# Designing a minibinder for a Paracoccus DUF192 protein

The target is a DUF192 domain-containing protein from Paracoccus.

Target sequence: MPLRSVVAGAMLPLALSAGAAAAQDNCAPGHAILTTPTGAQSVFTVEIAADPAARAQGLMGRRQLLRSHGMLFVYETPQPAGFWMKNTLIPLDMLFFDQRGVLRHVHPQAQPHDLTIVPGAAPGDPDPDRLLVLELAGGEAARRGLVPGTTLRHPSVPRATAAAPCD

Starting binder sequence: MSELEKEKKEAAEIFNSRVVEPEDIEAVKIVIKEDISILTNPDDEKKAAEKFFELFTEARKKVKERKQ

Modelled complex:
């Protein structure tokens, strides 16, 4: 039966796919890769809000956010961050990263429409400036064990300061 | 655009944003402390924005007066 020849040809292409895919996915703009201090890793598919208009819009009006999805807010320079839940319809976790991509503060379960300002730093933090903010569905930070010291791997984290650089 | 119209546009942008810029955080906190019910009241978005502008303008003056 000539089917034996077809099987041999099909086998060759399959051997390459797994390794190449793993290498390519580590620093795509659409992925935020978080590694906790204990080494646990979480991968989120993210939308990027990197200009003033995109950051102002954020996740306003969204009726759902998948557990594996988020929005990564990127500032031009490290600065104090302030967020509120204006026109936001779903609960969100807010994760605040410094210029190294190190998680410095987590605000869990910000509630829809709550206009209390969420600061990017806990009281008494000697280094309150943030470069990136990741918003996740409410409860995901706790479910995934995302705590201060967690590192973010993403192209938006400056290579010069990154704790978990792309490369 | 007149100076008043610029100030109204700026306040509206702040009121309708997910992000409060560092220079505005203290003034927005004053507004929330003074009358959060208007900001959370779904009565009339246009009236809420106008009230925010009024309170925010006054709060900004208070913040500036606190600085030396």

Every structure and outcome here is a computed view of the interface, and none is a laboratory measurement.

## The binder's central loop and the loop after its second helix

The first variant makes the swap Val20→Leu in the binder's central loop. Val20 packs against target Trp84 and Ile117, and its backbone hydrogen-bonds to that of target Gly82. Would this swap be worth keeping for binding?

Prediction: Not especially; binding barely changes, so the starting design remains the running best. Leucine keeps the same contacts, and binder Val19 picks up target Phe73. This greasy spot seems to accept a slightly larger side chain without necessarily rewarding it.

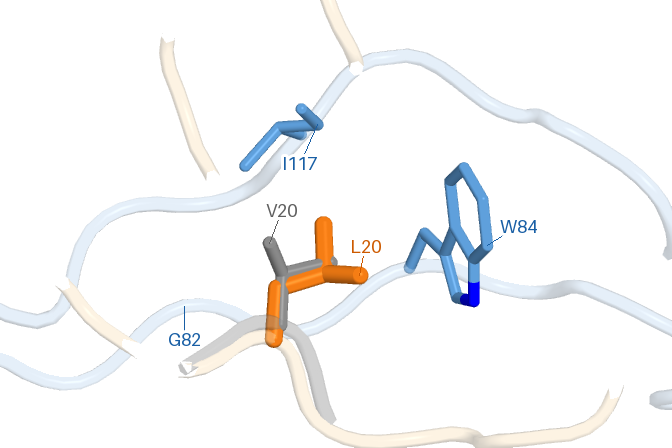
Val20→Leu beside target Gly82, Trp84 and Ile117, with the old side chain gray, the new one orange and target residues blue, as in all the close-ups. Here and below, any dashes link polar atoms that lie close in one sampled model; the discussion ignores those that don't recur across predictions.

The next variant pairs Glu21→Gln with Leu39→Phe. Glu21, in the central loop, grazes target Gln79, while Leu39, in the loop after the second helix, rests on target Leu115. Could these swaps give the binder a tighter hold?

Prediction: Yes, a tighter hold, and this variant becomes the running best. Gln21 still only grazes Gln79, but Phe39 reaches target Trp84 and Lys86 as well as Leu115. Binder Pro22, Ile25 and Ile36 gain packing on target Ala81, Ile117 and Leu115, respectively, while binder Ile32 loses Ile117 and Thr40 loses Leu115. The broad ring plausibly covers more nonpolar surface, though removing the charge at 21 may also contribute.

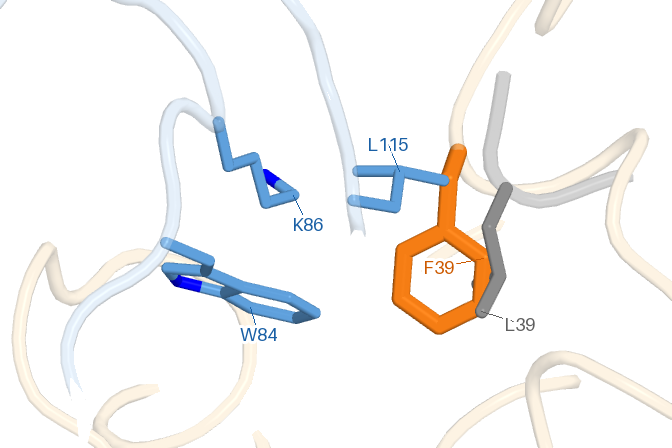
Leu39→Phe with target Trp84, Lys86 and Leu115.

Back in the central loop, consider Ser17→Asn. The serine sits against Ala56, in a target helix, and makes a backbone hydrogen bond to target Trp84. Does the swap compromise binding relative to the running best?

Prediction: Yes, it compromises binding, and Ser17 stays. Asparagine makes the same contacts, so they do not explain the loss. Perhaps the larger side chain fits less comfortably here.

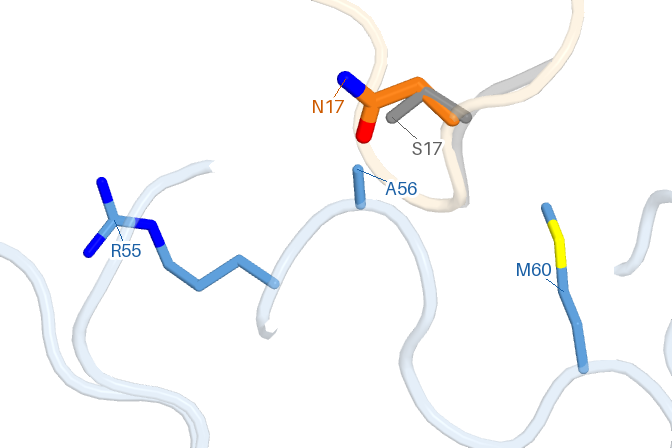
Ser17→Asn near target Arg55, Ala56 and Met60.

## The contacts around target Lys86 and Trp84

Now take Phe15→Lys with Gln21→Ile. Phe15, in the binder's first helix, packs on target Lys86 and forms a backbone hydrogen bond with it; Gln21 brushes target Gln79. True or false: this variant binds less tightly than the running best.

Prediction: True, it binds much less tightly, and neither swap is kept. Ile21 has no lasting contact, and Lys15 puts a positive charge near the positive Lys86. Repulsion in place of ring packing is a likely cause, although the swaps are not tested separately.

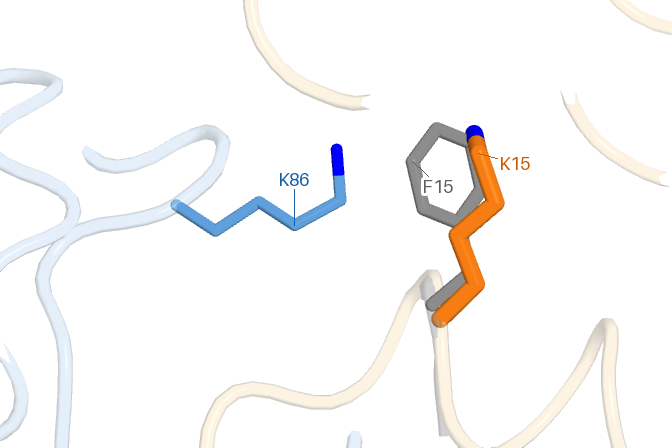
Phe15→Lys beside target Lys86.

Another variant combines Phe15→Pro and Phe39→Val. Both rings lie against target Lys86, and Phe39 also covers target Trp84 and Leu115. If this pair were adopted, would it be worth keeping?

Prediction: No, binding declines sharply, and both phenylalanines stay. The model cannot place this binder with confidence, so its contacts are unknown. Proline may disturb the first helix and valine offers far less surface than a ring; either could be responsible.

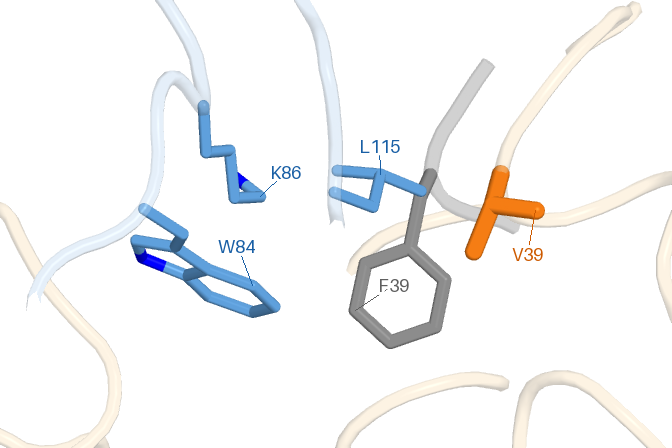
Phe39→Val, overlaid on the earlier design's pose, with target Trp84, Lys86 and Leu115.

Return to position 20 for Val20→Ile. The valine pairs its backbone with target Gly82 and leans on target Trp84 and Ile117. Could isoleucine give a tighter hold?

Prediction: Yes, the hold tightens, and Ile20 joins Gln21 and Phe39 in the running best. Its partners are unchanged, so the reason must be inferred. Isoleucine adds a carbon while keeping valine's branch next to the backbone, which suits an extended chain. Leucine, tried on the starting design, offers the extra carbon without that branch.

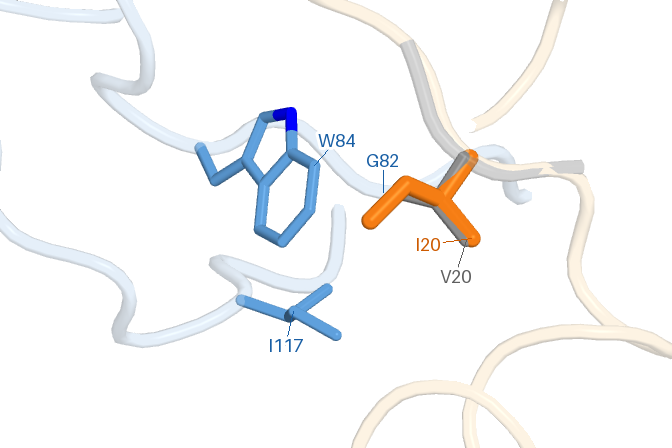
Val20→Ile with target Gly82, Trp84 and Ile117.

## The edges of the interface

Next come Thr40→Ile, just after binder Phe39, and Lys46→Glu, in the binder's third helix. Neither original residue touches the target consistently. Does the pair compromise binding?

Prediction: Yes, it does, and both swaps are dropped. The new residues make no lasting contact either. Binder Val19 gains target Tyr75 and binder Pro22 loses target Ala81, but these distant shifts offer no clear explanation.

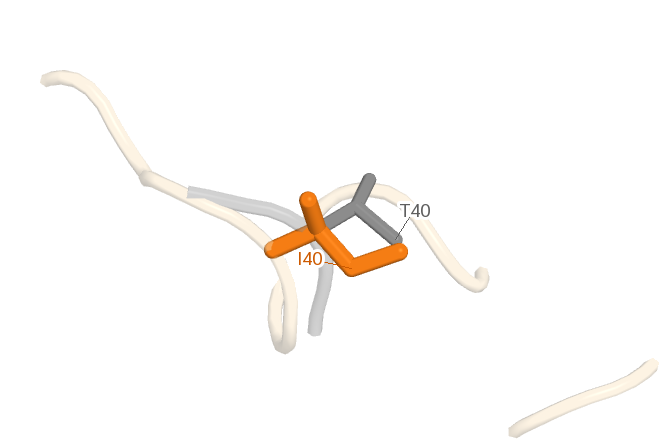
Thr40→Ile, with no target residue close enough to draw.

Consider Ser17→Arg together with Pro22→Ile. Ser17 lies against target Ala56 and bonds through the backbone to target Trp84; Pro22, at the start of the second helix, packs on target Pro80 and Ala81. True or false: this variant binds less tightly than the running best.

Prediction: True, and by a wide margin, so the running best stands. No reliable arrangement of the complex emerges. A long, charged arginine may crowd the serine's spot, though the loss of proline could matter too.

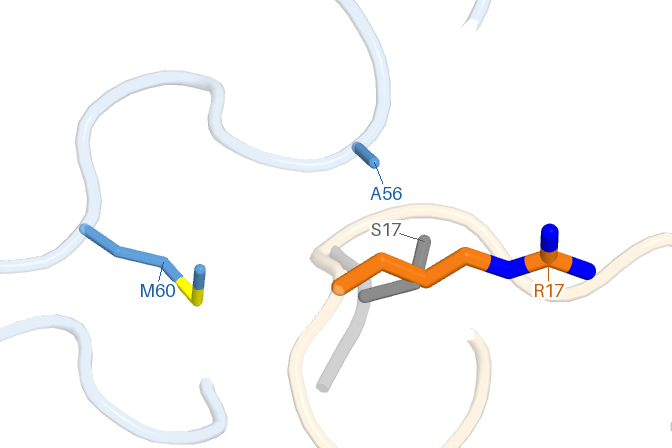
Ser17→Arg near target Ala56 and Met60.

The following variant makes Ser17→Phe and Gln21→Tyr. Ser17 again starts beside target Ala56 and Trp84, and Gln21 just skims target Gln79. Would these aromatic swaps be worth keeping?

Prediction: No, binding falls steeply, and neither is kept. Again the binder's placement is uncertain. Asparagine, arginine and phenylalanine at 17 all appear in poorer variants, which suggests limited room, but only asparagine is tested alone.

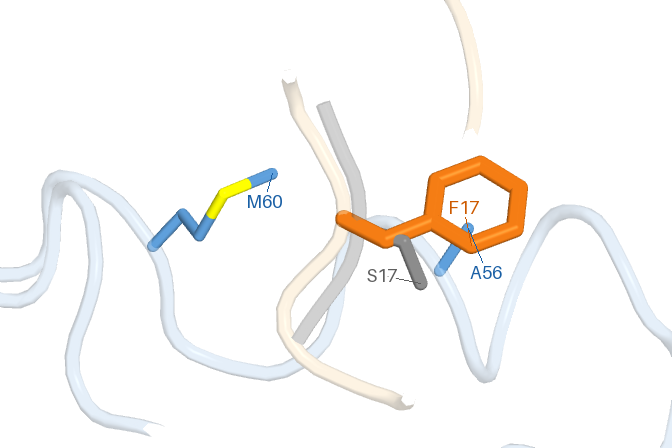
Ser17→Phe near target Ala56 and Met60.

Now Thr40→Ile appears by itself, at a loop position with no regular target partner. Could it tighten the hold?

Prediction: No, the hold is looser, and Thr40 stays. Isoleucine finds no stable partner, although binder Val19 again gains target Tyr75. This swap could thus account for the earlier loss without Lys46→Glu. The contacts give no reason; threonine's hydroxyl may help shape the binder's own loop.

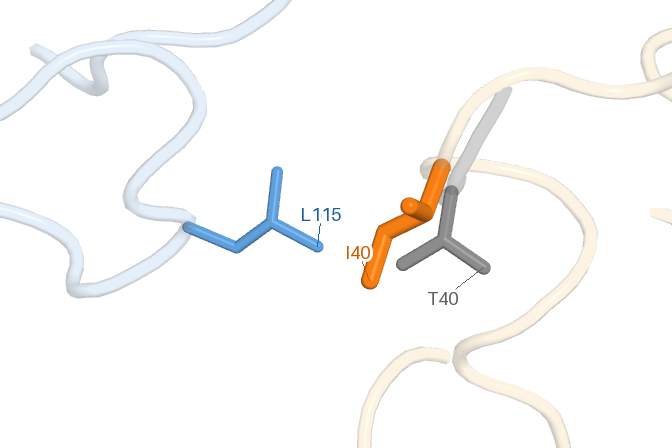
Thr40→Ile near target Leu115.

Glu10→Lys reverses a charge in the binder's first helix, where the glutamate has no sustained contact with the target. Does it compromise binding?

Prediction: No, it about matches the running best, which is left as it is. Lysine also stays clear of the target, probably too far away for its charge to matter.

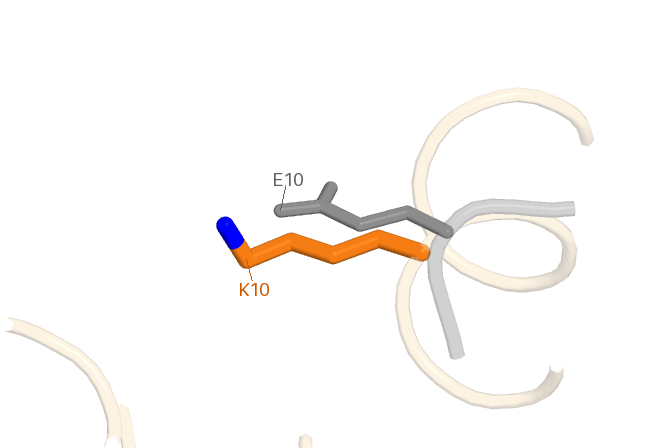
Glu10→Lys, with no target residue within drawing range.

## The binder's second helix

Val28→Tyr changes a residue in the second helix that packs against target Trp84 and Ile117. True or false: this variant binds less tightly than the running best.

Prediction: True, far less tightly, so Val28 stays. Tyrosine touches the same residues, while binder Pro22 loses target Ala81 and binder Val19 gains target Tyr75. The bulky ring may wedge the helix out of position: touching the same partners need not mean fitting them equally well.

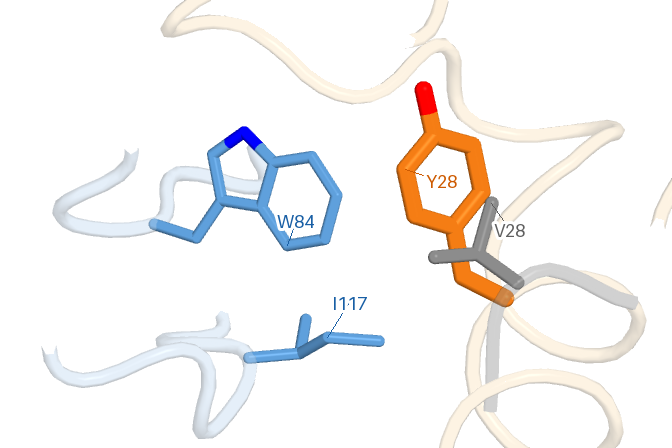
Val28→Tyr against target Trp84 and Ile117.

Take Pro22→Ala with Thr40→Ile. Pro22 rests on target Pro80 and Ala81, while Thr40 has no dependable contact. Would the pair be worth adopting?

Prediction: No, binding declines greatly, and the pair is set aside. Ala22 keeps only Pro80, and Ile40 just brushes target Leu115. Since Thr40→Ile alone costs less, alanine probably adds to the loss, perhaps by offering little packing surface.

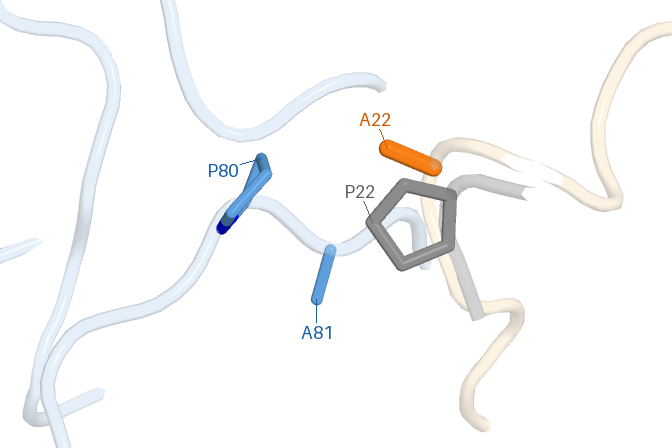
Pro22→Ala beside target Pro80 and Ala81.

Next, Pro22→Trp comes with Ile36→Met. The proline covers target Pro80 and Ala81, and Ile36, in the loop after this helix, packs on target Leu115. Could these swaps give a tighter hold?

Prediction: No, a much looser hold, and neither is carried forward. Trp22 touches Pro80 but not Ala81, Met36 only grazes Leu115, and binder Val19 gains target Tyr75. Thinner packing at both ends of the helix may be the cause, but the blame cannot be divided.

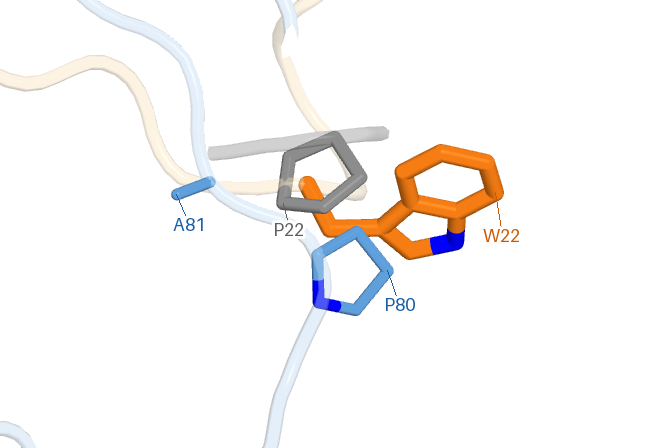
Pro22→Trp beside target Pro80 and Ala81.

Pro22→Arg changes that same neighbor of target Pro80 and Ala81, this time alone. Does it compromise binding?

Prediction: No, binding is about equal, and the running best keeps Pro22. Arginine packs on Pro80 and loses Ala81, while binder Ile32 gains target Leu115. So proline appears replaceable, and losing Ala81 is not enough to explain the other results at 22. Arginine's long, flexible stem may supply adequate packing.

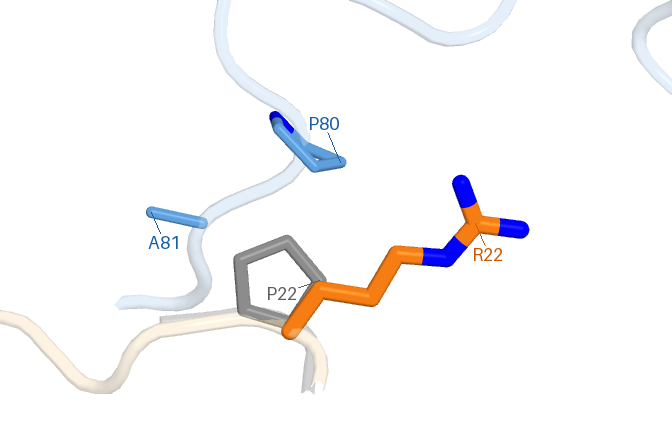
Pro22→Arg beside target Pro80 and Ala81.

## The stretch from binder Phe15 to Ile20

Consider Phe15→Gln with Val19→Leu. Phe15 has packing and a backbone hydrogen bond with target Lys86, and Val19, in the central loop, lies on target Arg55 and Phe83. True or false: this variant binds less tightly than the running best.

Prediction: True, it binds less tightly, and both swaps are discarded. Gln15 keeps the hydrogen bond but loses the packing. Leu19 adds target Tyr75 to its partners, and binder Pro22 loses target Ala81. The missing ring is a plausible cause, though leucine may share responsibility.

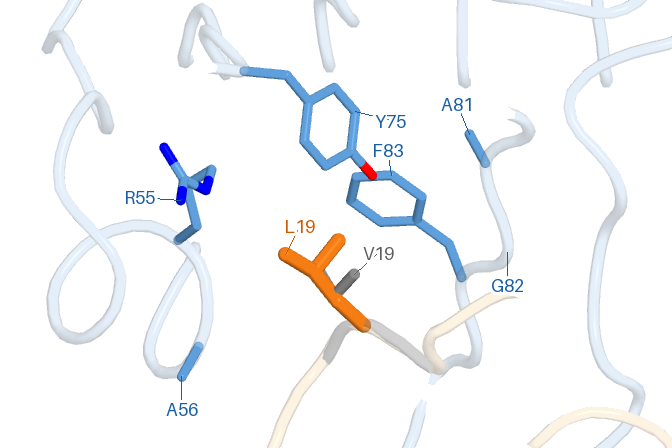
Val19→Leu among target Arg55, Tyr75, Phe83 and their neighbors.

Ile20→Tyr replaces the side chain that sits on target Trp84 and Ile117, beside the backbone bond to target Gly82. Would it be worth keeping?

Prediction: No, binding drops drastically, and Ile20 stays. The model settles on no trustworthy position for the binder. A site that accepts valine, leucine and isoleucine probably lacks room for a large ring.

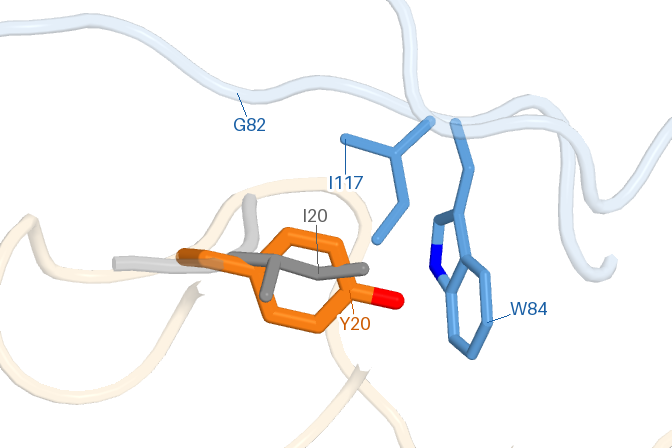
Ile20→Tyr with target Gly82, Trp84 and Ile117.

Now take Asn16→Gln with Arg18→Ser. Asn16, ending the first helix, lightly touches target Ala56, Met60 and Lys86. Arg18, in the central loop, pairs its backbone with target Ala56 and Trp84 and packs on target Met60. It also hydrogen-bonds to target Thr88 and the Trp84 backbone, and forms a salt bridge with Glu135 in a target strand. Could this pair tighten the hold?

Prediction: No, the hold is far looser, and the running best is unchanged. The complex has no convincing predicted arrangement. Serine lacks the reach and charge to reproduce arginine's network, making it the likelier cause, though neither swap is isolated.

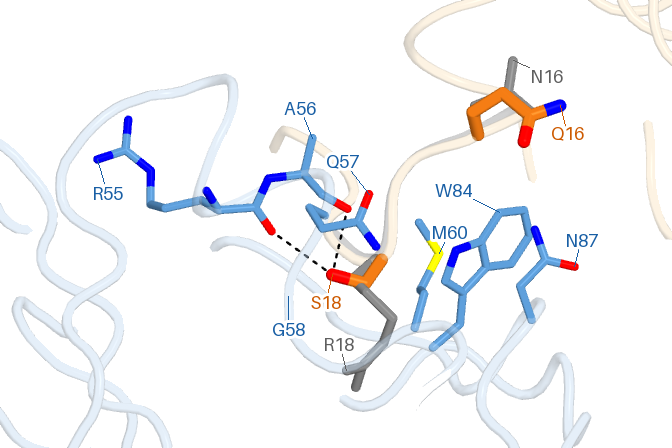
Arg18→Ser and Asn16→Gln near target Arg55, Ala56, Met60 and Trp84.

Ile20→Asn puts a polar side chain of similar size where isoleucine meets target Trp84 and Ile117 and pairs with the target's Gly82 backbone. Does it compromise binding?

Prediction: Yes, severely, so Ile20 remains. The binder cannot be placed reliably. Burying an amide against nonpolar residues would probably cost it hydrogen bonds to water with little in return.

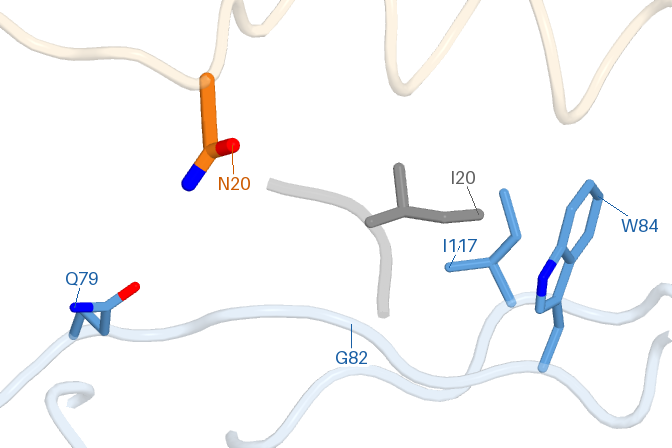
Ile20→Asn, overlaid on the earlier design's pose, with target Gln79, Gly82, Trp84 and Ile117.

## What this target wants from a binder

The best design overall carries Val20→Ile, Glu21→Gln and Leu39→Phe. It is predicted to bind far better than the starting design, with a confidently modelled interface.

Final binder sequence: MSELEKEKKEAAEIFNSRVIQPEDIEAVKIVIKEDISIFTNPDDEKKAAEKFFELFTEARKKVKERKQ

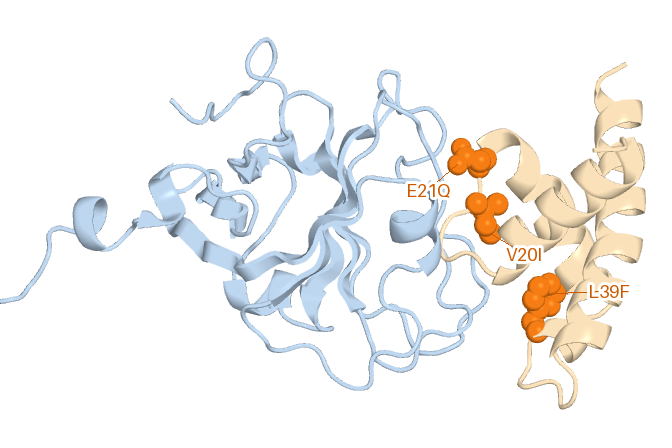
The final complex, with the target pale blue, the binder pale orange and the side chains that differ from the start as orange spheres.

The predictions favor a central binder loop that hydrogen-bonds through the backbone to target Ala56, Gly82 and Trp84. Within it, they favor a small serine at 17, an arginine at 18 reaching target Thr88 and Glu135, and a medium-sized aliphatic residue at 20, preferably isoleucine. Binder Val19 adds packing on target Arg55 and Phe83.

Around that loop, the favored design covers target Trp84, Leu115 and Ile117 with binder Ile25, Val28, Ile32, Ile36 and Phe39, and sets binder Phe15 and Phe39 against target Lys86. The support for Phe15, Arg18, Ile36 and Phe39 comes from their contacts and from paired swaps. Binder position 22 accepts proline or arginine against target Pro80, and position 10 tolerates either charge.

The predictions argue against tyrosine at binder positions 20 and 28, asparagine at 17 and 20, and isoleucine at 40. Less directly, they also disfavor bulkier residues at 17 and a positive charge at 15, facing target Lys86.